Tuning a minibinder against a protein tyrosine phosphatase

The target, a protein tyrosine phosphatase from Candidatus Omnitrophota: MVNFKNILFVCTGNSCRSIMAEAYFNKRVEEKGLCVKSKSAGTFGIYGLKPSFETIEVLKEEKIDFYDYFSKPLTKDLVDWADIILVMTAEHREGVLAIAPNAKEKIIFLGKFRKNQGDVSIPDPIGRSLSFYRVTLNIIKQSIEGLLEESNG

The starting minibinder, 89 residues long: NKKEEIKMKKFLKDFVQSKEFEELREESGEKGKKMFDDFKKFAKEKLPDIKNKKSLRNFMQDFLNSIGEEVVDDFNKMYELFLMKLKKL

Here is the predicted structure of the unmutated complex.
Amino acid sequence: MVNFKNILFVCTGNSCRSIMAEAYFNKRVEEKGLCVKSKSAGTFGIYGLKPSFETIEVLKEEKIDFYDYFSKPLTKDLVDWADIILVMTAEHREGVLAIAPNAKEKIIFLGKFRKNQGDVSIPDPIGRSLSFYRVTLNIIKQSIEGLLEESNG
Amino acid sequence: NKKEEIKMKKFLKDFVQSKEFEELREESGEKGKKMFDDFKKFAKEKLPDIKNKKSLRNFMQDFLNSIGEEVVDDFNKMYELFLMKLKKL
């Protein structure tokens, strides 16, 4: 059951995890014919950077389109636009609340939707090997699949 | 507040003096090296304006806006290092 239209993925720089999430989510909703929009932003993001090199590489490996994805900062307008805000870690949740204290009810950990999880945090691959980026992407994919399953039944 | 200002100024000063910053600079081509040198100059010039994370982010944005497209990939590497170190702060 998808009863919301606007989803916002949040990480720190908007160059890795939140881009991966947006790109994969958009691919999956298009495949399923769902009328849902997603955007991404960073709690310390700046405008106009392409995704990190490793992010580009792992998205290419999975044949996920990403040519329109550029970094941007988290803003109050984006928070207000979102029906649901999907964060990677508790630090990102605090970053959202610092901008919009009244957004608490919209914030959900993306990792919550991953089956058989102990930790809801999505690992930060920045500064790590390409294989860590693959692990991170896989965790994000599993989390989004769980999200979409709960929406569809 | 003054405590956050001191912390953010120290962070920026430490960043441009870090071993990892110099390693990235040395690994880059001639234009990339110039970009790293320009970043150090810009950091010194703008240090009085750094008060908090927001002004630090604006500093990074302003520098990105000032550089040519040919060094944006070098900037991305520097920016990733910057975020890694900021996370530890």

The site consists mostly of target loops. One stretch runs from Gly42 to Ser52 and includes the hydrophobic side chains of Phe44, Ile46 and Leu49. Around it lie the target's Thr12, Glu54, Pro73, Asp124 and Ile126. The binder faces this surface with helices 4 and 5.

All structures here are models, and the effects on binding are estimated from them without any experimental test. Each trial puts mutations into the binder and compares the result with the parent, meaning the best design so far.

Trial 1. What happens when Arg57 to Met in helix 4 is combined with Phe75 to Leu in helix 5?

Prediction: The modelled interaction gets weaker, and the starting design remains the parent. Arg57 rests against target Phe44 and Pro73, while Met keeps only Phe44. Phe75 spans target Ile46 and Leu49, while the smaller Leu reaches only Leu49. Binder Leu56 and Phe82 also leave target Phe44. New contacts, including a salt bridge from binder Asp73 to target Lys50, apparently cannot make up for the thinner hydrophobic packing.

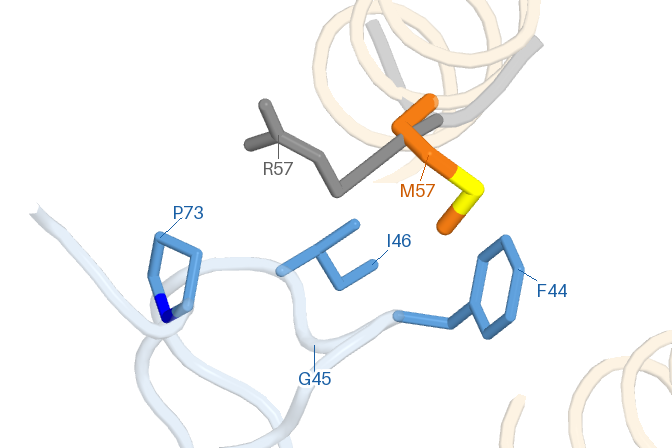
Arg57 to Met near target Phe44 and Pro73, with the old side chain gray, the new one orange and target residues blue. Here and below, any dashes link polar atoms that lie close in one sampled model; the text goes by what most predictions agree on, which may be fewer bonds.

Trial 2. How does the binder respond to Lys53 to Arg and Leu64 to Tyr, both in helix 4?

Prediction: Predicted binding is improved, and both mutations enter the parent. Position 53 only grazes target Phe44 with either side chain. Tyr64 keeps the leucine's contacts with target Ile46 and Leu49, and adds packing against Gly48 and a hydrogen bond to its backbone. Glycine leaves the backbone accessible, which suits a long ring tipped with a hydroxyl. Tyr64 is the likelier contributor, though it is not tested alone.

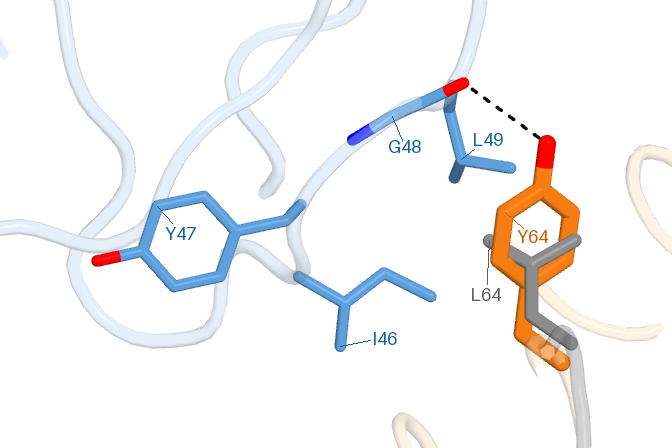
Leu64 to Tyr beside target Ile46, Gly48 and Leu49.

Trial 3. What does Leu83 to Tyr do in helix 5?

Prediction: It weakens the modelled interaction and is dropped. Leu83 sits against target Phe44. The tyrosine instead lies against target Thr12, Asp124 and Ile126, hydrogen bonding to Asp124, and binder Met60 loses touch with target Ile46. The new contacts seem to be worth less than the hydrophobic packing they replace.

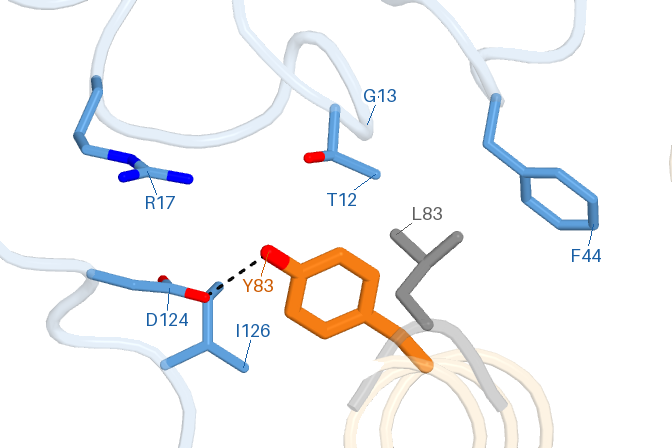
Leu83 to Tyr among target Thr12, Phe44, Asp124 and Ile126.

Trial 4. What follows from Arg57 to Asn together with Tyr79 to Glu in helix 5?

Prediction: Predicted binding is reduced, so the parent stands. Asn57 stays on target Phe44 and hydrogen bonds to the Gly45 backbone, but no longer reaches Pro73. Tyr79 covers target Ile46 and Leu49 and hydrogen bonds to the Phe44 backbone, whereas Glu retains only Leu49. Binder Met60 again loses target Ile46. Replacing a ring with a charge beside hydrophobic residues is a plausible cost, although Asn57 may share the blame.

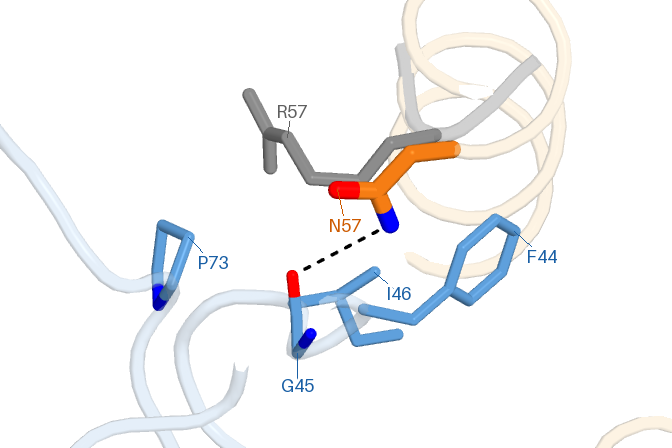
Arg57 to Asn near target Phe44, Gly45 and Pro73.

Trial 5. How do Tyr79 to Ile and Met84 to Gln, both in helix 5, compare with the parent?

Prediction: Predicted binding is essentially unchanged, and neither is kept. Ile79 still covers target Ile46 and Leu49 but cannot make the hydrogen bond to the Phe44 backbone. Gln84 leans on target Ile126 as methionine does. This suggests that position 79 is valued more for its hydrophobic surface than for its hydroxyl.

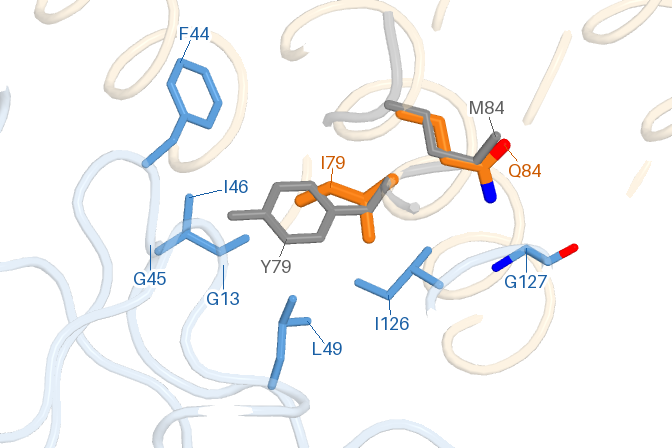
Tyr79 to Ile and Met84 to Gln, with target Phe44, Ile46, Leu49 and Ile126.

Trial 6. What is the effect of Arg57 to Gln on its own?

Prediction: The modelled interaction gets stronger, and Gln57 joins the parent. Glutamine gives up the arginine's packing on target Gly45 and Pro73, stays against Phe44 and hydrogen bonds to the Gly45 backbone. A neutral amide that meets the backbone while its stem lies by the ring appears to suit this spot. Asn makes the same bond in trial 4, so the bond does not guarantee a better design.

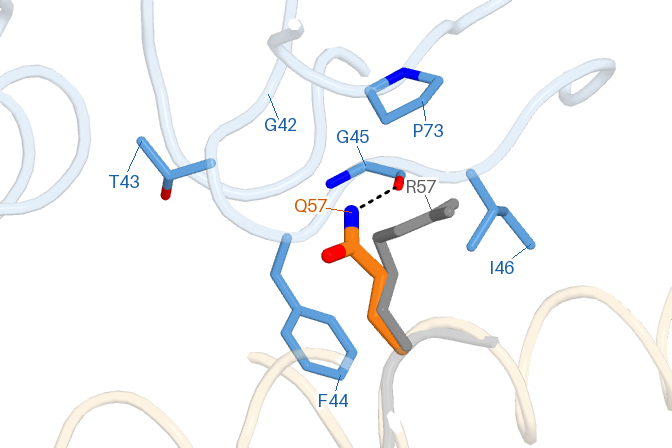
Arg57 to Gln beside target Phe44, Gly45 and Pro73.

Trial 7. What comes of pairing Arg53 to Trp with Gln57 to Val?

Prediction: There is no clear change in predicted binding, and the parent is retained. Arg53 by now rests on target Phe44. Trp keeps that contact, extends to Thr43 and hydrogen bonds to its backbone. Val57 stays on target Phe44 but has no polar group for the Gly45 backbone. Binder Tyr79 and Lys87 add packing on target Phe44 and Asp124, respectively. Gains and losses may simply cancel.

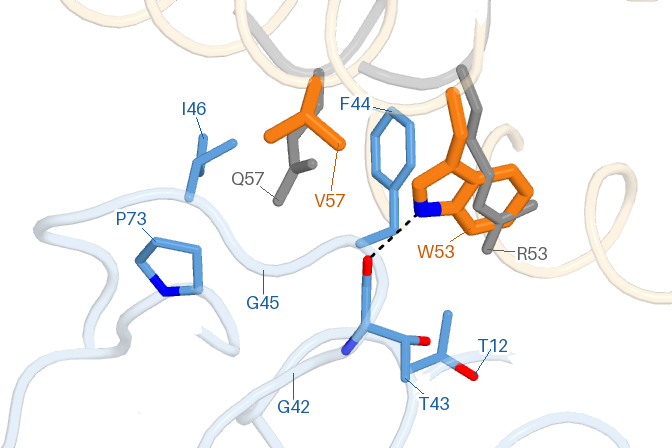
Gln57 to Val and Arg53 to Trp around target Thr43, Phe44 and Gly45.

Trial 8. Where do Gln57 to Asn and Glu80 to Ser, in helix 5, take the design?

Prediction: The pair reduces predicted binding and is set aside. Asn57 repeats the glutamine's contacts with target Phe44 and the Gly45 backbone. Ser80 removes a negative charge near target Glu54 and only brushes Ile126. Relieving that repulsion might be expected to help, so the contacts leave this result unexplained.

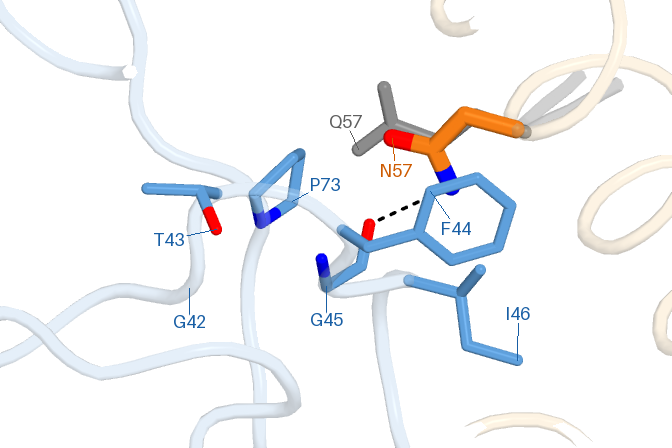
Gln57 to Asn next to target Phe44 and Gly45.

Trial 9. What if Gln57 to Asn is accompanied by Leu83 to Val?

Prediction: The modelled interaction gets much weaker, and both are discarded. Asn57 again preserves the contacts with target Phe44 and Gly45. The shorter Val83 leaves Phe44 for target Thr12. Binder Met84 loses target Ile126, and binder Lys87 moves against target Thr12 and near the like charge of Arg17. As in trial 3, taking position 83 off Phe44 looks costly, though Asn57 may contribute here.

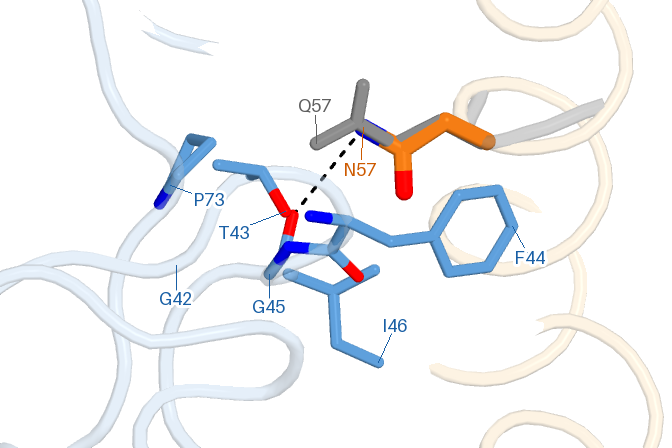
Gln57 to Asn with target Thr43, Phe44 and Gly45.

Trial 10. How does the design fare with Arg53 to Lys and Tyr64 to Ala?

Prediction: Predicted binding is reduced, leaving the parent as it is. Lys53 has only a marginal contact with target Phe44, where arginine packs. Ala64 scarcely reaches target Ile46 and loses Gly48, Leu49 and the backbone hydrogen bond. A methyl group probably leaves too much of this loop uncovered, and a new salt bridge from binder Asp73 to target Lys50 does not rescue the design.

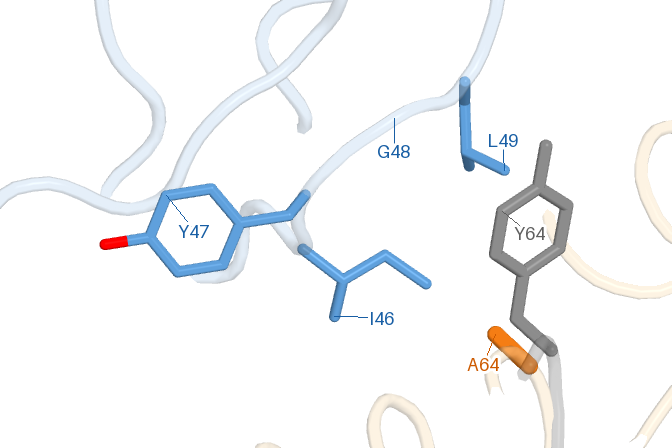
Tyr64 to Ala beside target Ile46, Gly48 and Leu49.

Trial 11. What do Asn76 to Gln and Tyr79 to Phe do in helix 5?

Prediction: Together they improve predicted binding, and both pass into the parent. Asn76 just brushes target Leu49, while the longer Gln reaches the backbone of target Lys50 and hydrogen bonds to it. Phe79 loses the tyrosine's bond to the target Phe44 backbone but packs against Phe44 as well as Ile46 and Leu49. Both changes make chemical sense, and the credit cannot be divided between them.

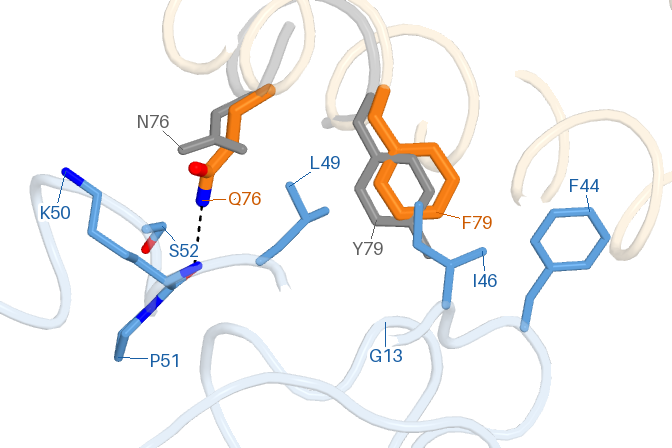
Tyr79 to Phe and Asn76 to Gln, with target Phe44, Ile46, Leu49 and Lys50.

Trial 12. What is the result of Gln57 to Leu with Met84 to Pro?

Prediction: A weaker modelled interaction results, and neither is adopted. Leu57 keeps target Phe44 but forfeits the hydrogen bond to Gly45. Met84 lies against target Ile126 and Gly127, while Pro makes only a faint contact with Ile126. Proline also lacks the backbone NH that a helix relies on, so it may disturb helix 5.

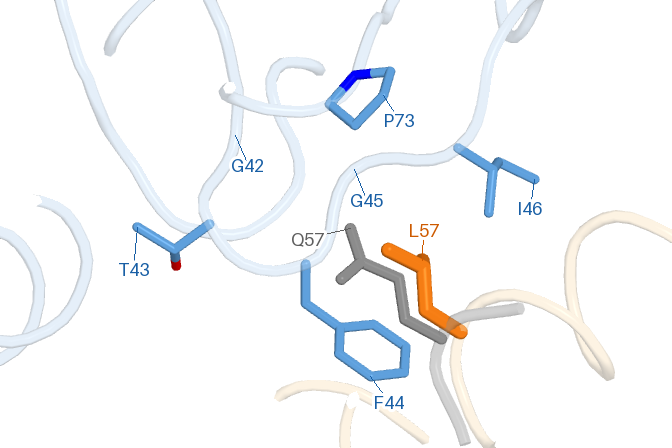
Gln57 to Leu near target Phe44 and Gly45.

Trial 13. What does Met60 to Leu do in helix 4?

Prediction: It leaves predicted binding about the same and is not carried forward. Position 60 switches from target Ile46 to Phe44, while binder Phe79 loses its contact with both. The hydrophobic packing seems able to rearrange here at little net cost.

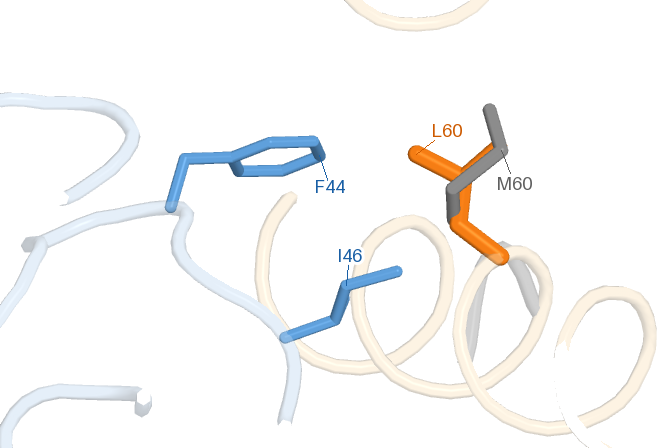
Met60 to Leu with target Phe44 and Ile46.

Trial 14. How do Asp38 to Lys in helix 3 and Val72 to Lys in helix 5 affect the design?

Prediction: The modelled interaction holds roughly steady, and the parent stays. Position 38 has no lasting contact with the target before or after. Val72 only skims target Leu49, and Lys72 makes no steady contact. Both probably lie too far from the core of the interface for their charge to matter much.

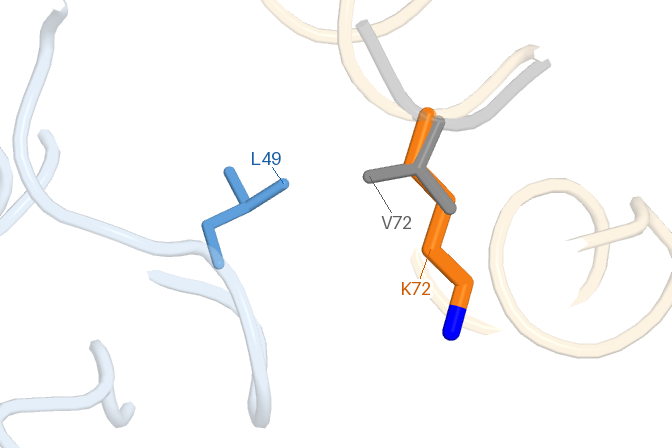
Val72 to Lys near target Leu49.

Trial 15. What happens with Glu80 to Ile and Leu86 to Gln in helix 5?

Prediction: Predicted binding is sharply reduced, and the pair is rejected. Ile80 removes the like charge near target Glu54 and packs on Thr12, while the polar Gln86 abandons the leucine's contact with target Phe44. The whole binder shifts. Its Tyr64 loses target Gly48, hydrogen bond included, and its Phe75 loses target Ile46. New contacts, such as a salt bridge from binder Lys77 to target Glu54, do not compensate. Either mutation could drive the movement.

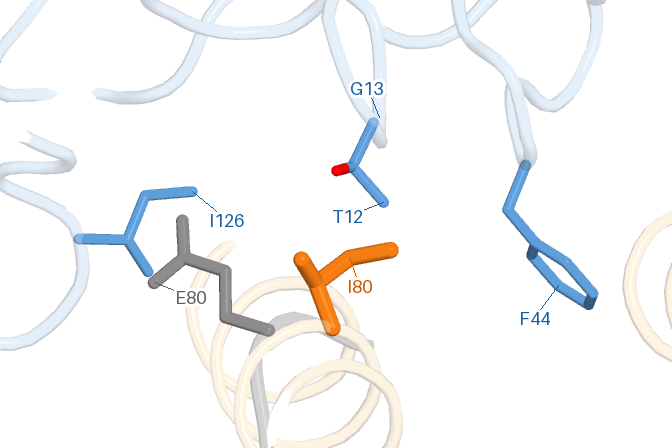
Glu80 to Ile near target Thr12 and Phe44, with the old binder laid onto the new pose.

Trial 16. What do Leu56 to Glu and Gln61 to Leu bring to helix 4?

Prediction: They make the modelled interaction far weaker and are not kept. Glu56 still touches target Phe44, but sets a charge against a nonpolar ring. Gln61 lies on target Ile46 and Tyr47 and hydrogen bonds to the Tyr47 backbone, whereas Leu keeps only Ile46. The misplaced charge and the lost backbone bond are both plausible causes.

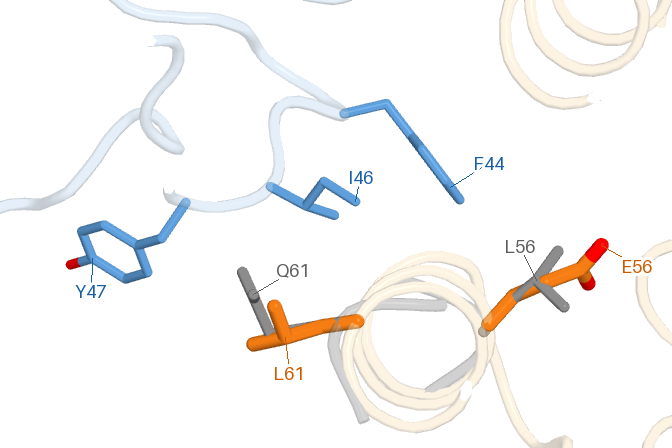
Gln61 to Leu and Leu56 to Glu, with target Phe44, Ile46 and Tyr47.

Trial 17. How does the combination of Gln57 to Val and Gln61 to Ile perform?

Prediction: Predicted binding is greatly reduced, so both glutamines stay. Val57 keeps target Phe44 and Ile61 hardly reaches Ile46, and the hydrogen bonds to the Gly45 and Tyr47 backbone disappear. Binder Tyr64 also lets go of target Gly48, and binder Arg53 of target Phe44. Since Val57 is tolerated alongside Trp53 in trial 7, suspicion falls on position 61, or on losing both amides at once.

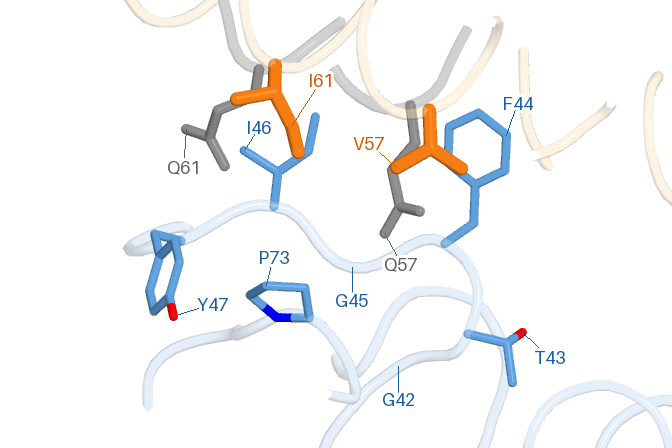
Gln57 to Val and Gln61 to Ile along target Phe44, Gly45, Ile46 and Tyr47.

Trial 18. What is the effect of Tyr64 to Leu with Gln76 to Asn?

Prediction: The modelled interaction gets weaker, and the parent is kept. Both mutations restore starting residues. Leu64 covers target Ile46 and Leu49 but misses Gly48, and Asn76 rests on target Leu49 instead of bonding to Lys50. Losing the hydrogen bonds to the Gly48 and Lys50 backbone is the likely cost, which fits the readings of trials 2 and 11.

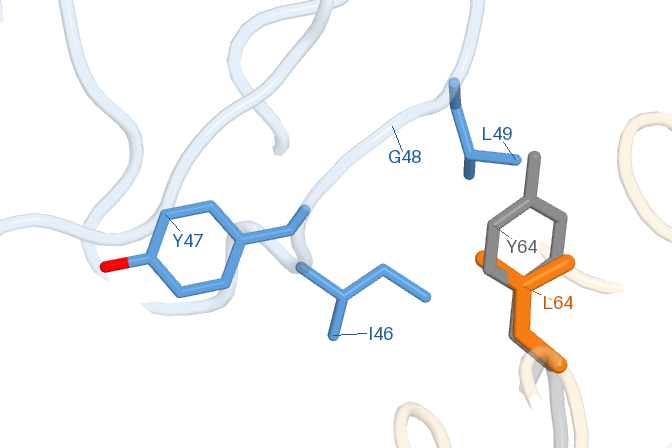
Tyr64 to Leu beside target Ile46, Gly48 and Leu49.

The best design overall is the one from trial 11, carrying Lys53 to Arg, Arg57 to Gln, Leu64 to Tyr, Asn76 to Gln and Tyr79 to Phe. Its predicted binding is much improved over the start, and its interface is modelled with confidence.

The final sequence: NKKEEIKMKKFLKDFVQSKEFEELREESGEKGKKMFDDFKKFAKEKLPDIKNRKSLQNFMQDFYNSIGEEVVDDFQKMFELFLMKLKKL

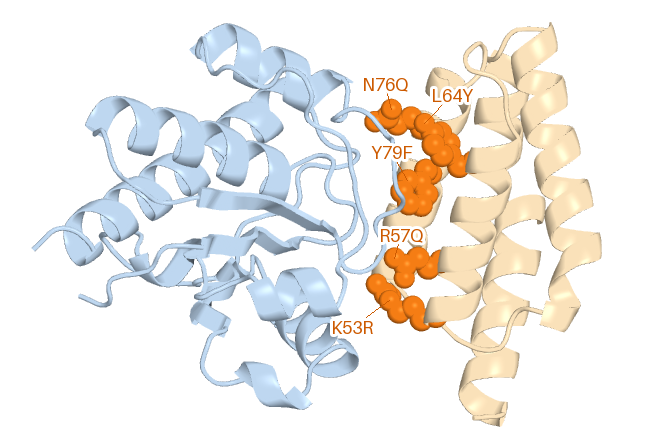
The final complex, with the target pale blue, the binder pale orange and the side chains that differ from the start as orange spheres.

The predictions favor a binder that covers the target's Phe44, Ile46 and Leu49 with hydrophobic side chains. Binder Leu56, Phe82, Leu83 and Leu86 surround Phe44, with Arg53 alongside, while Met60, Phe75 and Phe79 cover the rest of that patch. Leucine is preferred to tyrosine at 83, whereas positions 60 and 79 appear to allow other hydrophobic residues. At the edge, binder Met84 rests on target Ile126, and binder Lys87 pairs with target Asp124.

They also favor neutral polar groups that can reach the backbone of the same target loop: binder Gln57 to Gly45, Gln61 to Tyr47, Tyr64 to Gly48 and Gln76 to Lys50. Of these, only Gln57 is supported by a single mutation.

The models argue against charges on the hydrophobic patch, smaller side chains at binder positions 64, 75 and 83, a nonpolar residue at 61, and proline at 84, although all of these are seen only in paired mutations. Removing the like charge between binder Glu80 and target Glu54 brings no predicted gain in the combinations tried, and new contacts at the margins do not appear to repay a loss of packing on Phe44.